# Mutating an antibody Fv against a DUF2267 protein

The target was a DUF2267 domain-containing protein from unclassified Nitrospirota.

Target sequence, possibly a single domain of the protein (residues written without a prefix): MKYDDFAQFVKERTRFRSDEDANRAISSVIELLGQRISSSQAVDIAAALPPEVRPYLMQRVQTPEAEPFALEKFLSAVGERTGVDRAAAGEQARAVLSVVGEWLPREELRDTLAQLPNEMRGFFEWMKKAA

Starting Fv (heavy chain H: and light chain L:, each numbered sequentially): VH: EVQLVESGGGLIQPGGSLRLSCVVSGFTIGRAIMSWIRQAPGKGLEWVSVIVPDDFTLYADSVKGRFTISRDSSQNTLYLQMNSLRAEDTAVYYCARKRGHFDAWGQGTLVTVSS VL: DIQMTQSPSPLSASVGDRVTITCQASQDIKNFLNWYQQKPGKAPKLLIHDANKLQAGVPSRFSGSGSGTDFTFTISSLQPEDIATYYCQQNYDVPTTFGGGTKVEIK

Backbone model:
């Protein structure tokens, strides 16, 4: 799977000012997802995603177990990393996580969702927007 | 139709080196998550290492720095290079494919580390 | 690392008996618990994944239940071909870890 295709699908779901901003949103959301799930799931998700984003998930395995955190904290962390407000952080998270949801095998997606708050599950099934 | 066949086991002295191979068929190894799992005689199962596509690797603490997992996608073959072998490395070594869980295993190859 | 404790070990039963094996994790692993069967001289075979999901081709007399830290594996009516050692495995964190095994024998 090629990163350019992944990034293109993300950019079709929400607008970015530049490719650099899109790349930063992708890496930020994926790294934060890794901190929210178990290390076994991080390995499985990394294998399904493009090579350019795998290190952000594999860092989860090298880091002590992270505390689960609520959606609000997830979105605040996205906004801090990408320099956008809460609403834009939500759009960026939905755009990235919905592409992740399309690219994961069904069983792997199910296992990932089992670890997340109910309010985050819809992010993986969020319908795409034309860019 | 999925098959995994390990080879390269044998008797080796402590401090020695050995390379295990696992030839797979029925799927393409380059896109798979592959692991080595070992079982000491009369004992339970212990995960050893995993390789993820694009050759990211992880190791159990007991083998870090001594073992190296790798693969050759053109030959559809997984490898485990074992250096500085110790008596406690004596085990049957299985290769396994992970698709969420270990759904395909080889029959194993025995490594015995003894004086 | 997450410790997995199985009981009983070993277990003796007669053909036709209901066999129950338990597995306890040292921390909450949600439902990320698998069960494997291993016959002497053979590789492990996956029977149940994610606590209660039967792998394709596995007879329905095998079942699993539980979540969190306490899990149960059941053979509803032991058959001669079910003589094996059974292992649980947590698939929640790296390193993935296995229980010590339960050898099921005929009385």
């Amino acid at each position: 799977m090629k990163y350019d295709d992944f990034a293109q699908f993300v950019k079709e779901r929400t607008r970015f000012r530049s490719d650099e901003d899109a790349n930063r949103a992708i890496s930020s959301v994926i790294e934060l997802l890794g901190q929210r799930i178990s290390s076994s799931q991080a390995v499985d998700i990394a294998a399904a995603l493009p090579p350019e984003v795998r290190p952000y998930l594999m860092q989860r395995v090298q880091t002590p177990e992270a505390e689960p955190f609520a959606l609000e904290k997830f979105l605040s962390a996205v906004g801090e990393r990408t320099g956008v407000d809460r609403a834009a952080a939500g759009e960026q998270a939905r755009a990235v996580l919905s592409v992740v949801g399309e690219w994961l095998p069904r069983e792997e997606l199910r296992d990932t969702l089992a670890q997340l708050p109910n309010e985050m599950r819809g992010f993986f099934e969020w319908m795409k927007k034309a860019a | 139709e999925v098959q995994l066949v390990e080879s390269g086991g044998g008797l080796i002295q402590p401090g020695g080196s050995l390379r295990l191979s696992c030839v797979v068929s029925g799927f393409t190894i380059g896109r798979a998550i592959m692991s080595w799992i070992r079982q000491a005689p009369g004992k339970g199962l212990e995960w050893v290492s995993v390789i993820v596509p694009d050759d990211f690797t992880l190791y159990a603490d007991s083998v870090k720095g001594r073992f190296t997992i790798s693969r050759d996608s053109s030959q559809n073959t997984l490898y485990l290079q074992m250096n500085s072998l110790r008596a406690e490395d004596t085990a049957v070594y299985y290769c396994a494919r992970k698709r969420g869980h270990f759904d395909a295993w080889g029959q194993g190859t025995l490594v015995t580390v003894s004086s | 690392d997450i410790q997995m404790t199985q009981s009983p070990s070993p277990l003796s039963a007669s053909v036709g008996d209901r066999v129950t094996i338990t597995c306890q994790a040292s921390q909450d692993i949600k439902n990320f618990l698998n069960w494997y069967q291993q016959k002497p001289g053979k590789a492990p075979k996956l029977l149940i994944h994610d606590a209660n999901k039967l792998q394709a081709g596995v007879p329905s007399r095998f079942s699993g239940s539980g979540s969190g830290t306490d899990f149960t594996f059941t053979i509803s009516s032991l058959q001669p071909e079910d003589i094996a050692t059974y292992y649980c495995q947590q698939n929640y964190d790296v390193p993935t870890t296995f229980g010590g095994g339960t050898k099921v024998e005929i009385k």

All structures and binding outcomes described here are computed predictions, not measurements.

## Round 1: L:F32L

L:F32, in CDR-L1, packed against Q41, D111 and Q115 on the target's helices. The predicted effect of replacing it with leucine was neutral, and the starting design was kept. Leucine still reached D111 and Q115 but not Q41, while the backbone of H:G100 picked up a hydrogen bond to E108. The aromatic ring appeared dispensable on this polar surface.

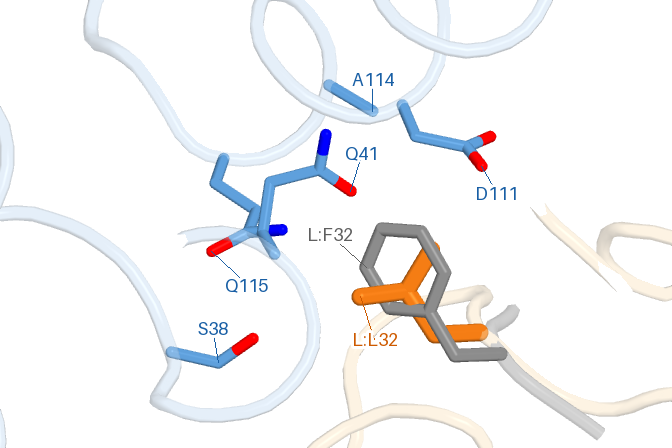
L:F32L near Q41, D111 and Q115, with the old side chain in gray, the new one in orange and target residues in blue. Each close-up shows one of several predicted models, with close polar atoms joined by dashes; a bond that most other predictions lack is treated as absent in the text.

## Round 2: L:H49D

L:H49, a framework residue just before CDR-L2, had no stable contact with the target. Modelling placed the aspartate variant level with the best design so far, and it was not adopted. The carboxylate found no partner either, which probably explains the indifference.

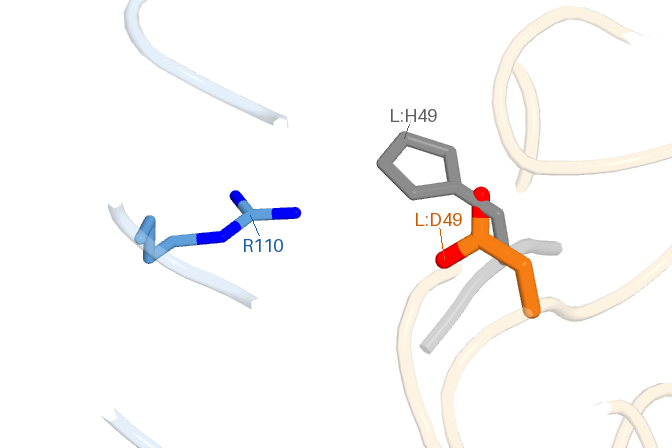
L:H49D, shown with the target's R110.

## Round 3: H:P53Q

In CDR-H2, H:P53 lay against A47 and hydrogen-bonded through its backbone to R54. With glutamine there, the variant ranked lower for predicted binding and was dropped. It could not be placed reliably on the target, so any explanation is an inference. Proline restricts the backbone and offers a compact nonpolar surface to an alanine, and a flexible, polar glutamine would do neither well.

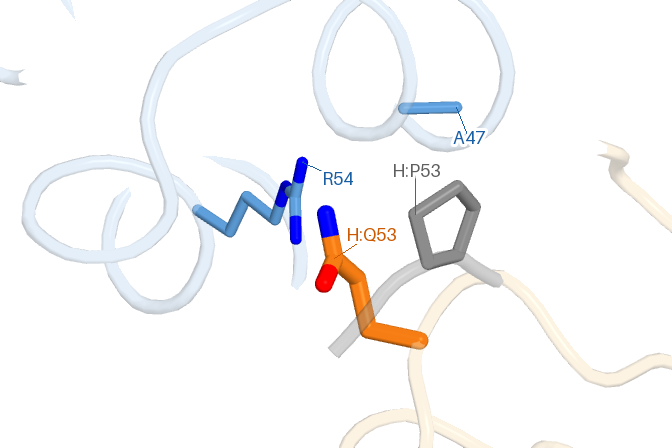
H:P53Q laid onto the earlier design's pose, beside A47 and R54.

## Round 4: L:F32W

This mutation enlarged the CDR-L1 ring that rested on Q41, D111 and Q115. The predictions suggested that tryptophan would make the Fv a far weaker binder than the best design so far, and it was discarded. No convincing bound arrangement emerged. Since the smaller leucine had been tolerated, the simplest reading is that the indole was too bulky for the space.

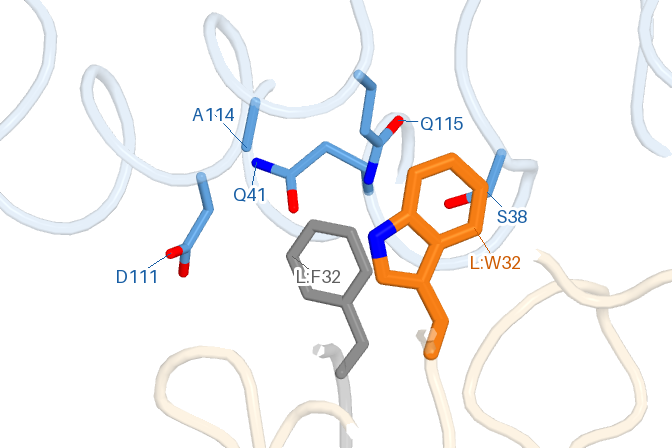
L:F32W with S38, Q41, D111, A114 and Q115 around it.

## Round 5: L:H49E

L:H49, which did not engage the target, was changed to glutamate. Binding was expected to be on par with the best design so far, so histidine stayed. Even with an extra methylene of reach, the acid formed no lasting interaction, suggesting that this position lay outside the working interface.

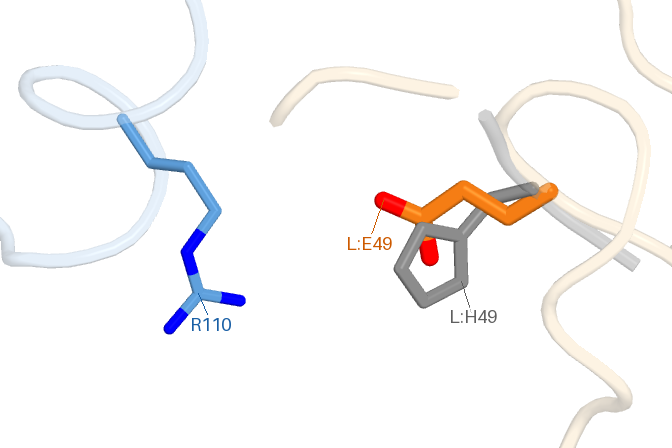
L:H49E and the target's R110.

## Round 6: L:F32M

Methionine took the place of L:F32 and its packing against Q41, D111 and Q115. The result was a comparable predicted binder, and it was not carried forward. L:M32 touched only Q115, and the hydrogen bond from the H:G100 backbone to E108 appeared again. Either that bond compensated, or the lost packing had been worth little.

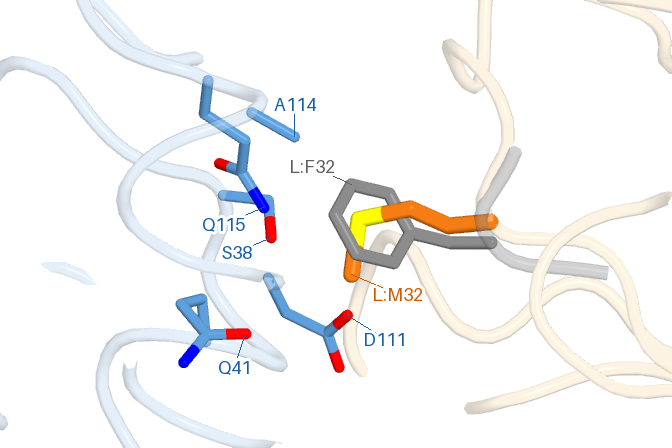
L:F32M in the neighborhood of Q41, D111 and Q115.

## Round 7: L:Y92A

L:Y92, in CDR-L3, packed on the loop residue S38, and its backbone hydrogen-bonded to S38 and to the backbone of S40. Trimming it to alanine was unfavorable for predicted binding, and tyrosine was retained. The variant's position on the target was uncertain. Alanine can in principle make the same backbone bonds, so the ring probably mattered, either by covering S38 or by supporting the shape of CDR-L3.

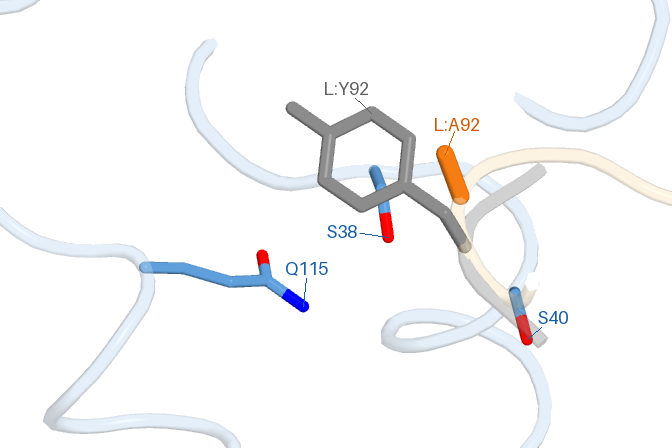
L:Y92A alongside S38, S40 and Q115.

## Round 8: H:R31L

H:R31, in CDR-H1, only grazed the target's N-terminal M1. The leucine variant came out level with the best design so far in the calculations and was set aside. Leucine made no persistent contact. Trading a charge for a hydrophobe with so little effect fits a position on the fringe of the site.

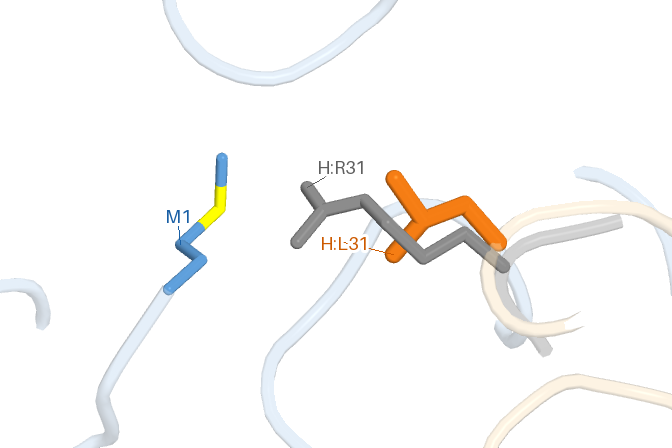
H:R31L, shown with the target's M1.

## Round 9: L:D93P

L:D93, in CDR-L3, hydrogen-bonded to the side chain and backbone of S39 and formed a salt bridge with R60, though it also lay near the like-charged E65. The proline variant ranked far below the best design so far for predicted binding and was rejected. It yielded no trustworthy complex. Proline removes both the carboxylate and the backbone NH, and it may also have bent a loop whose main chain lay directly against the target.

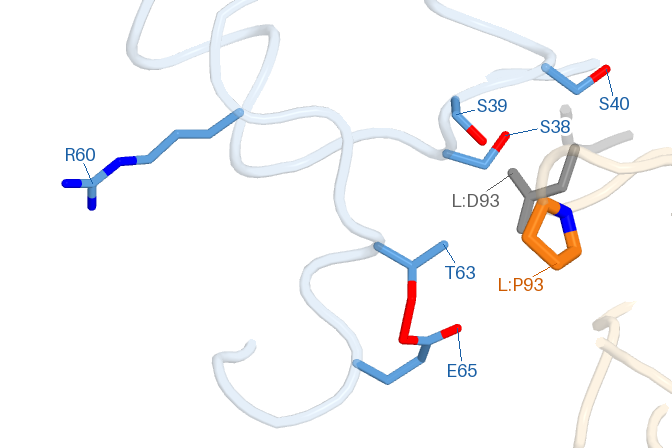
L:D93P with S38, S39, S40, R60 and E65 nearby.

## Round 10: H:G100R

H:G100, in CDR-H3, did little more than brush D44. Arginine was predicted to bind more strongly, and this variant became the best design so far. The new side chain packed along E107 and E108 and formed salt bridges with E107 and D111. A long cation suits this acidic helical surface, and the pairing apparently outweighed any repulsion from nearby R110.

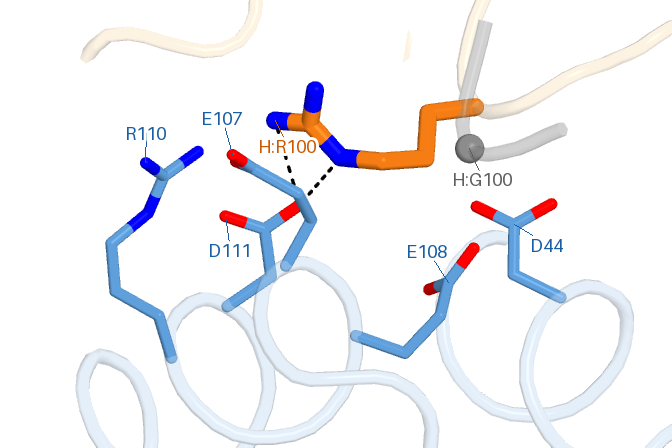
H:G100R among D44, E107, E108, R110 and D111.

## Round 11: L:N91T

L:N91, in CDR-L3, hydrogen-bonded to S40 through both its backbone and its side chain. With threonine, expected binding was far weaker than for the best design so far, so asparagine remained. There was no dependable pose to inspect. Threonine is polar but shorter and branched at the beta carbon, so it may have missed S40 while also disturbing the local backbone.

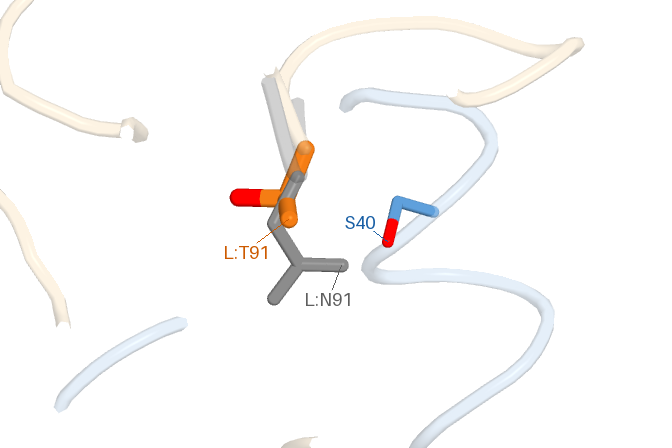
L:N91T laid onto the earlier design's pose, next to S40.

## Round 12: H:R100H

Histidine replaced H:R100, which had packed on E107 and E108 and paired with E107 and D111. It gave a weaker predicted binder and was not kept. H:H100 packed against and hydrogen-bonded to D44, E108 and D111, but the salt bridges were gone and the Fv shifted on the target. H:I33 lost A47, H:D54 lost P51, and L:F32 lost D111. The shorter, largely neutral ring seems to have made its local contacts at the expense of the wider fit.

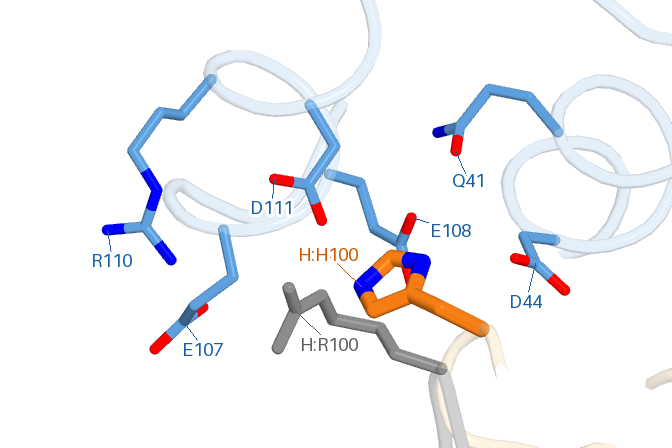
H:R100H with D44, E107, E108 and D111 around it.

## Round 13: H:F56L

H:F56, in CDR-H2, packed only against M58. Leucine was favorable for predicted binding, and it joined H:R100 in the best design so far. H:L56 contacted R54 and P55 as well as M58. H:V52 and H:L58 also came to rest on M58, with H:V52 giving up A47. The smaller side chain probably let the loop settle more closely on this helix, gathering aliphatic groups around the methionine.

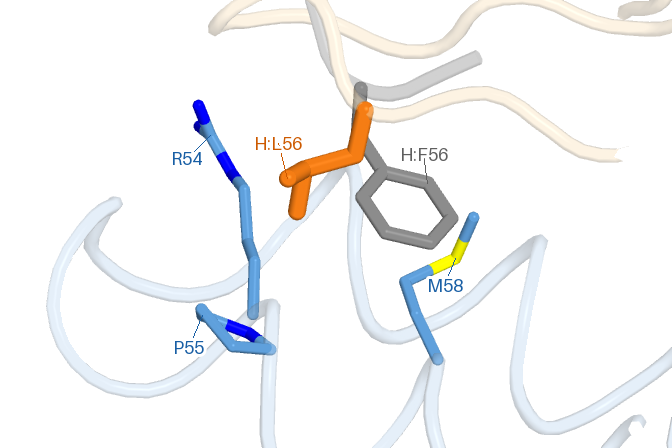
H:F56L beside R54, P55 and M58.

## Round 14: H:R100Y

This mutation put tyrosine in place of the arginine that lay along E107 and E108 and bridged to E107 and D111. The calculations placed it below the best design so far, and arginine stayed. H:Y100 packed on P105, E107 and E108, and L:D50 gained a salt bridge with R110, but position H:100 no longer had ionic partners. Together with the histidine result, this suggested that the acidic patch rewarded positive charge more than contact alone.

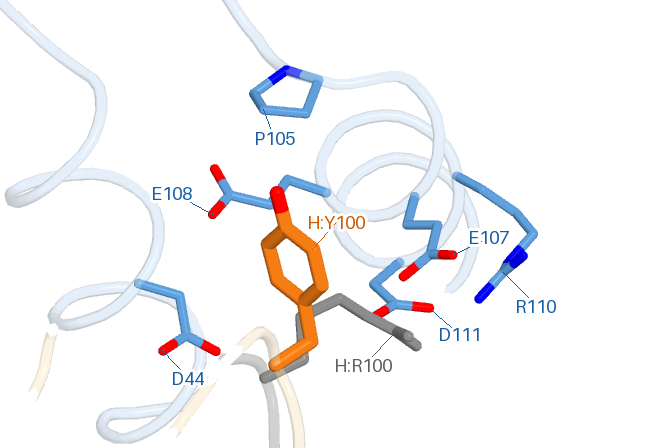
H:R100Y near P105, E107, E108, R110 and D111.

## Round 15: L:N91L

L:N91, with its backbone and side-chain bonds to S40, was changed to the similarly sized but nonpolar leucine. The variant ranked lower for predicted binding than the best design so far and was dropped. The backbone bond survived, but the side-chain bond was lost. Read alongside threonine, this pointed to a need for a polar group with the right reach and geometry for S40.

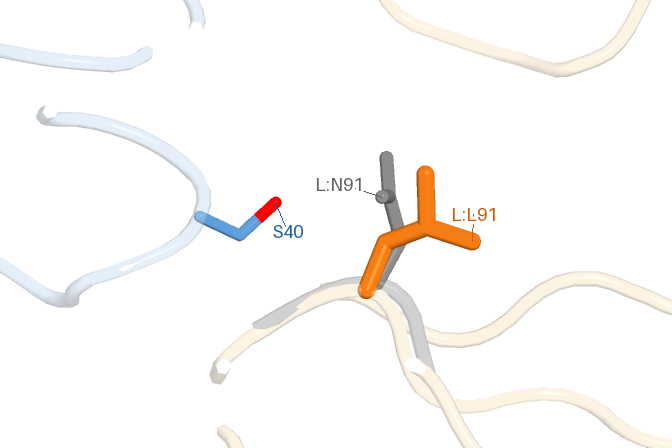
L:N91L next to S40.

## Round 16: L:D93E

By this stage L:D93 still hydrogen-bonded to the side chain and backbone of S39, but no longer held its salt bridge with R60. Lengthening it to glutamate strengthened predicted binding, and the mutation was added to the best design so far. L:E93 kept the S39 bonds, packed on S38 and restored the bridge to R60. The extra methylene probably let the acid serve S39 and R60 together, despite the proximity of E65.

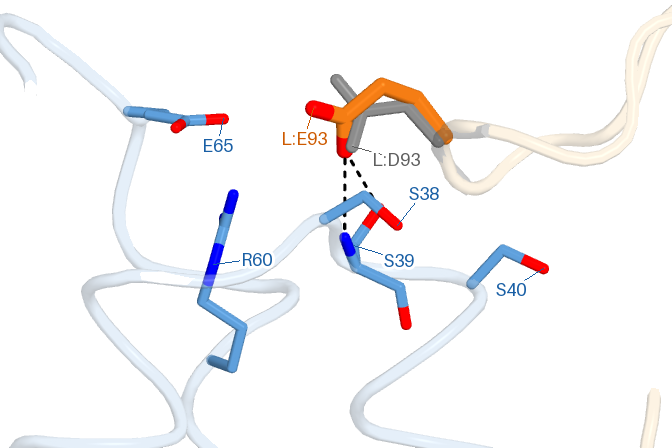
L:D93E with S38, S39, R60 and E65.

## Round 17: H:A32S, L:F32K and L:N91D

Three mutations were made together. H:A32, in CDR-H1, had no regular target contact, L:F32 now packed on D111 and Q115, and L:N91 hydrogen-bonded to S40. The combination was expected to bind more strongly than the best design so far, and all three were kept.

H:S32 stayed clear of the target. L:K32 exchanged the ring's packing for a salt bridge with D111, and L:D91 preserved the backbone and side-chain bonds to S40, although it brought a negative charge near D44. H:V52 also regained A47. Lysine is chemically well matched to the acidic surface, and aspartate keeps the shape of asparagine, but none of these mutations was tested alone, so the gain cannot be assigned to any one of them.

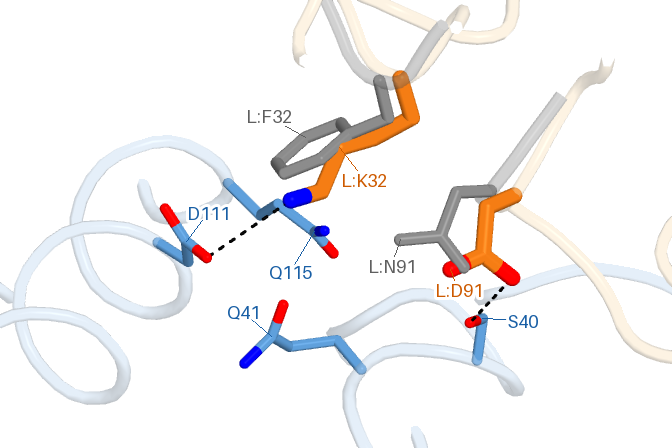
L:F32K and L:N91D with S40, Q41, D111 and Q115.

## The best design and what the target wants

The best design overall carried H:A32S, H:F56L, H:G100R, L:F32K, L:N91D and L:D93E. Its predicted binding was far stronger than that of the starting Fv, and its interface was modelled with confidence.

Its sequence: VH: EVQLVESGGGLIQPGGSLRLSCVVSGFTIGRSIMSWIRQAPGKGLEWVSVIVPDDLTLYADSVKGRFTISRDSSQNTLYLQMNSLRAEDTAVYYCARKRRHFDAWGQGTLVTVSS VL: DIQMTQSPSPLSASVGDRVTITCQASQDIKNKLNWYQQKPGKAPKLLIHDANKLQAGVPSRFSGSGSGTDFTFTISSLQPEDIATYYCQQDYEVPTTFGGGTKVEIK

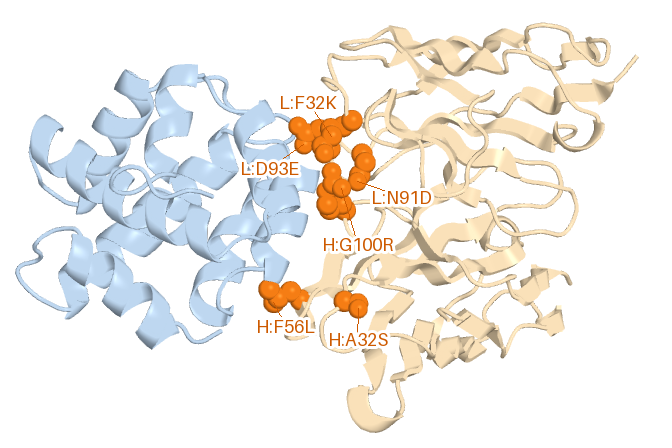
The whole final complex, with the target in pale blue, the binder in pale orange and the side chains that differ from the start as orange spheres.

The predictions favored a precise polar fit between CDR-L3 and S38, S39 and S40. That meant asparagine or, in the combination tested, aspartate at L:91, tyrosine at L:92, and glutamate at L:93 to reach both S39 and R60. L:V94 completed the fit against S39 and V61.

Opposite the target's acidic residues, they favored long, positively charged side chains. The clearest case was H:R100 against E107 and D111. H:K98 paired with D44 and L:K32 with D111, though neither lysine's contribution was isolated.

Against A47, M58 and V61, they favored compact nonpolar packing, notably proline at H:53 and leucine rather than phenylalanine at H:56. H:I33, H:V52 and H:L58 shared this surface, with H:D54 pairing with R54 beside it.

The substitutions tried at H:31 and L:49 made no appreciable difference. The predictions argued against glutamine at H:53, histidine or tyrosine at H:100, leucine at L:91 and alanine at L:92, and most strongly against tryptophan at L:32, threonine at L:91 and proline at L:93.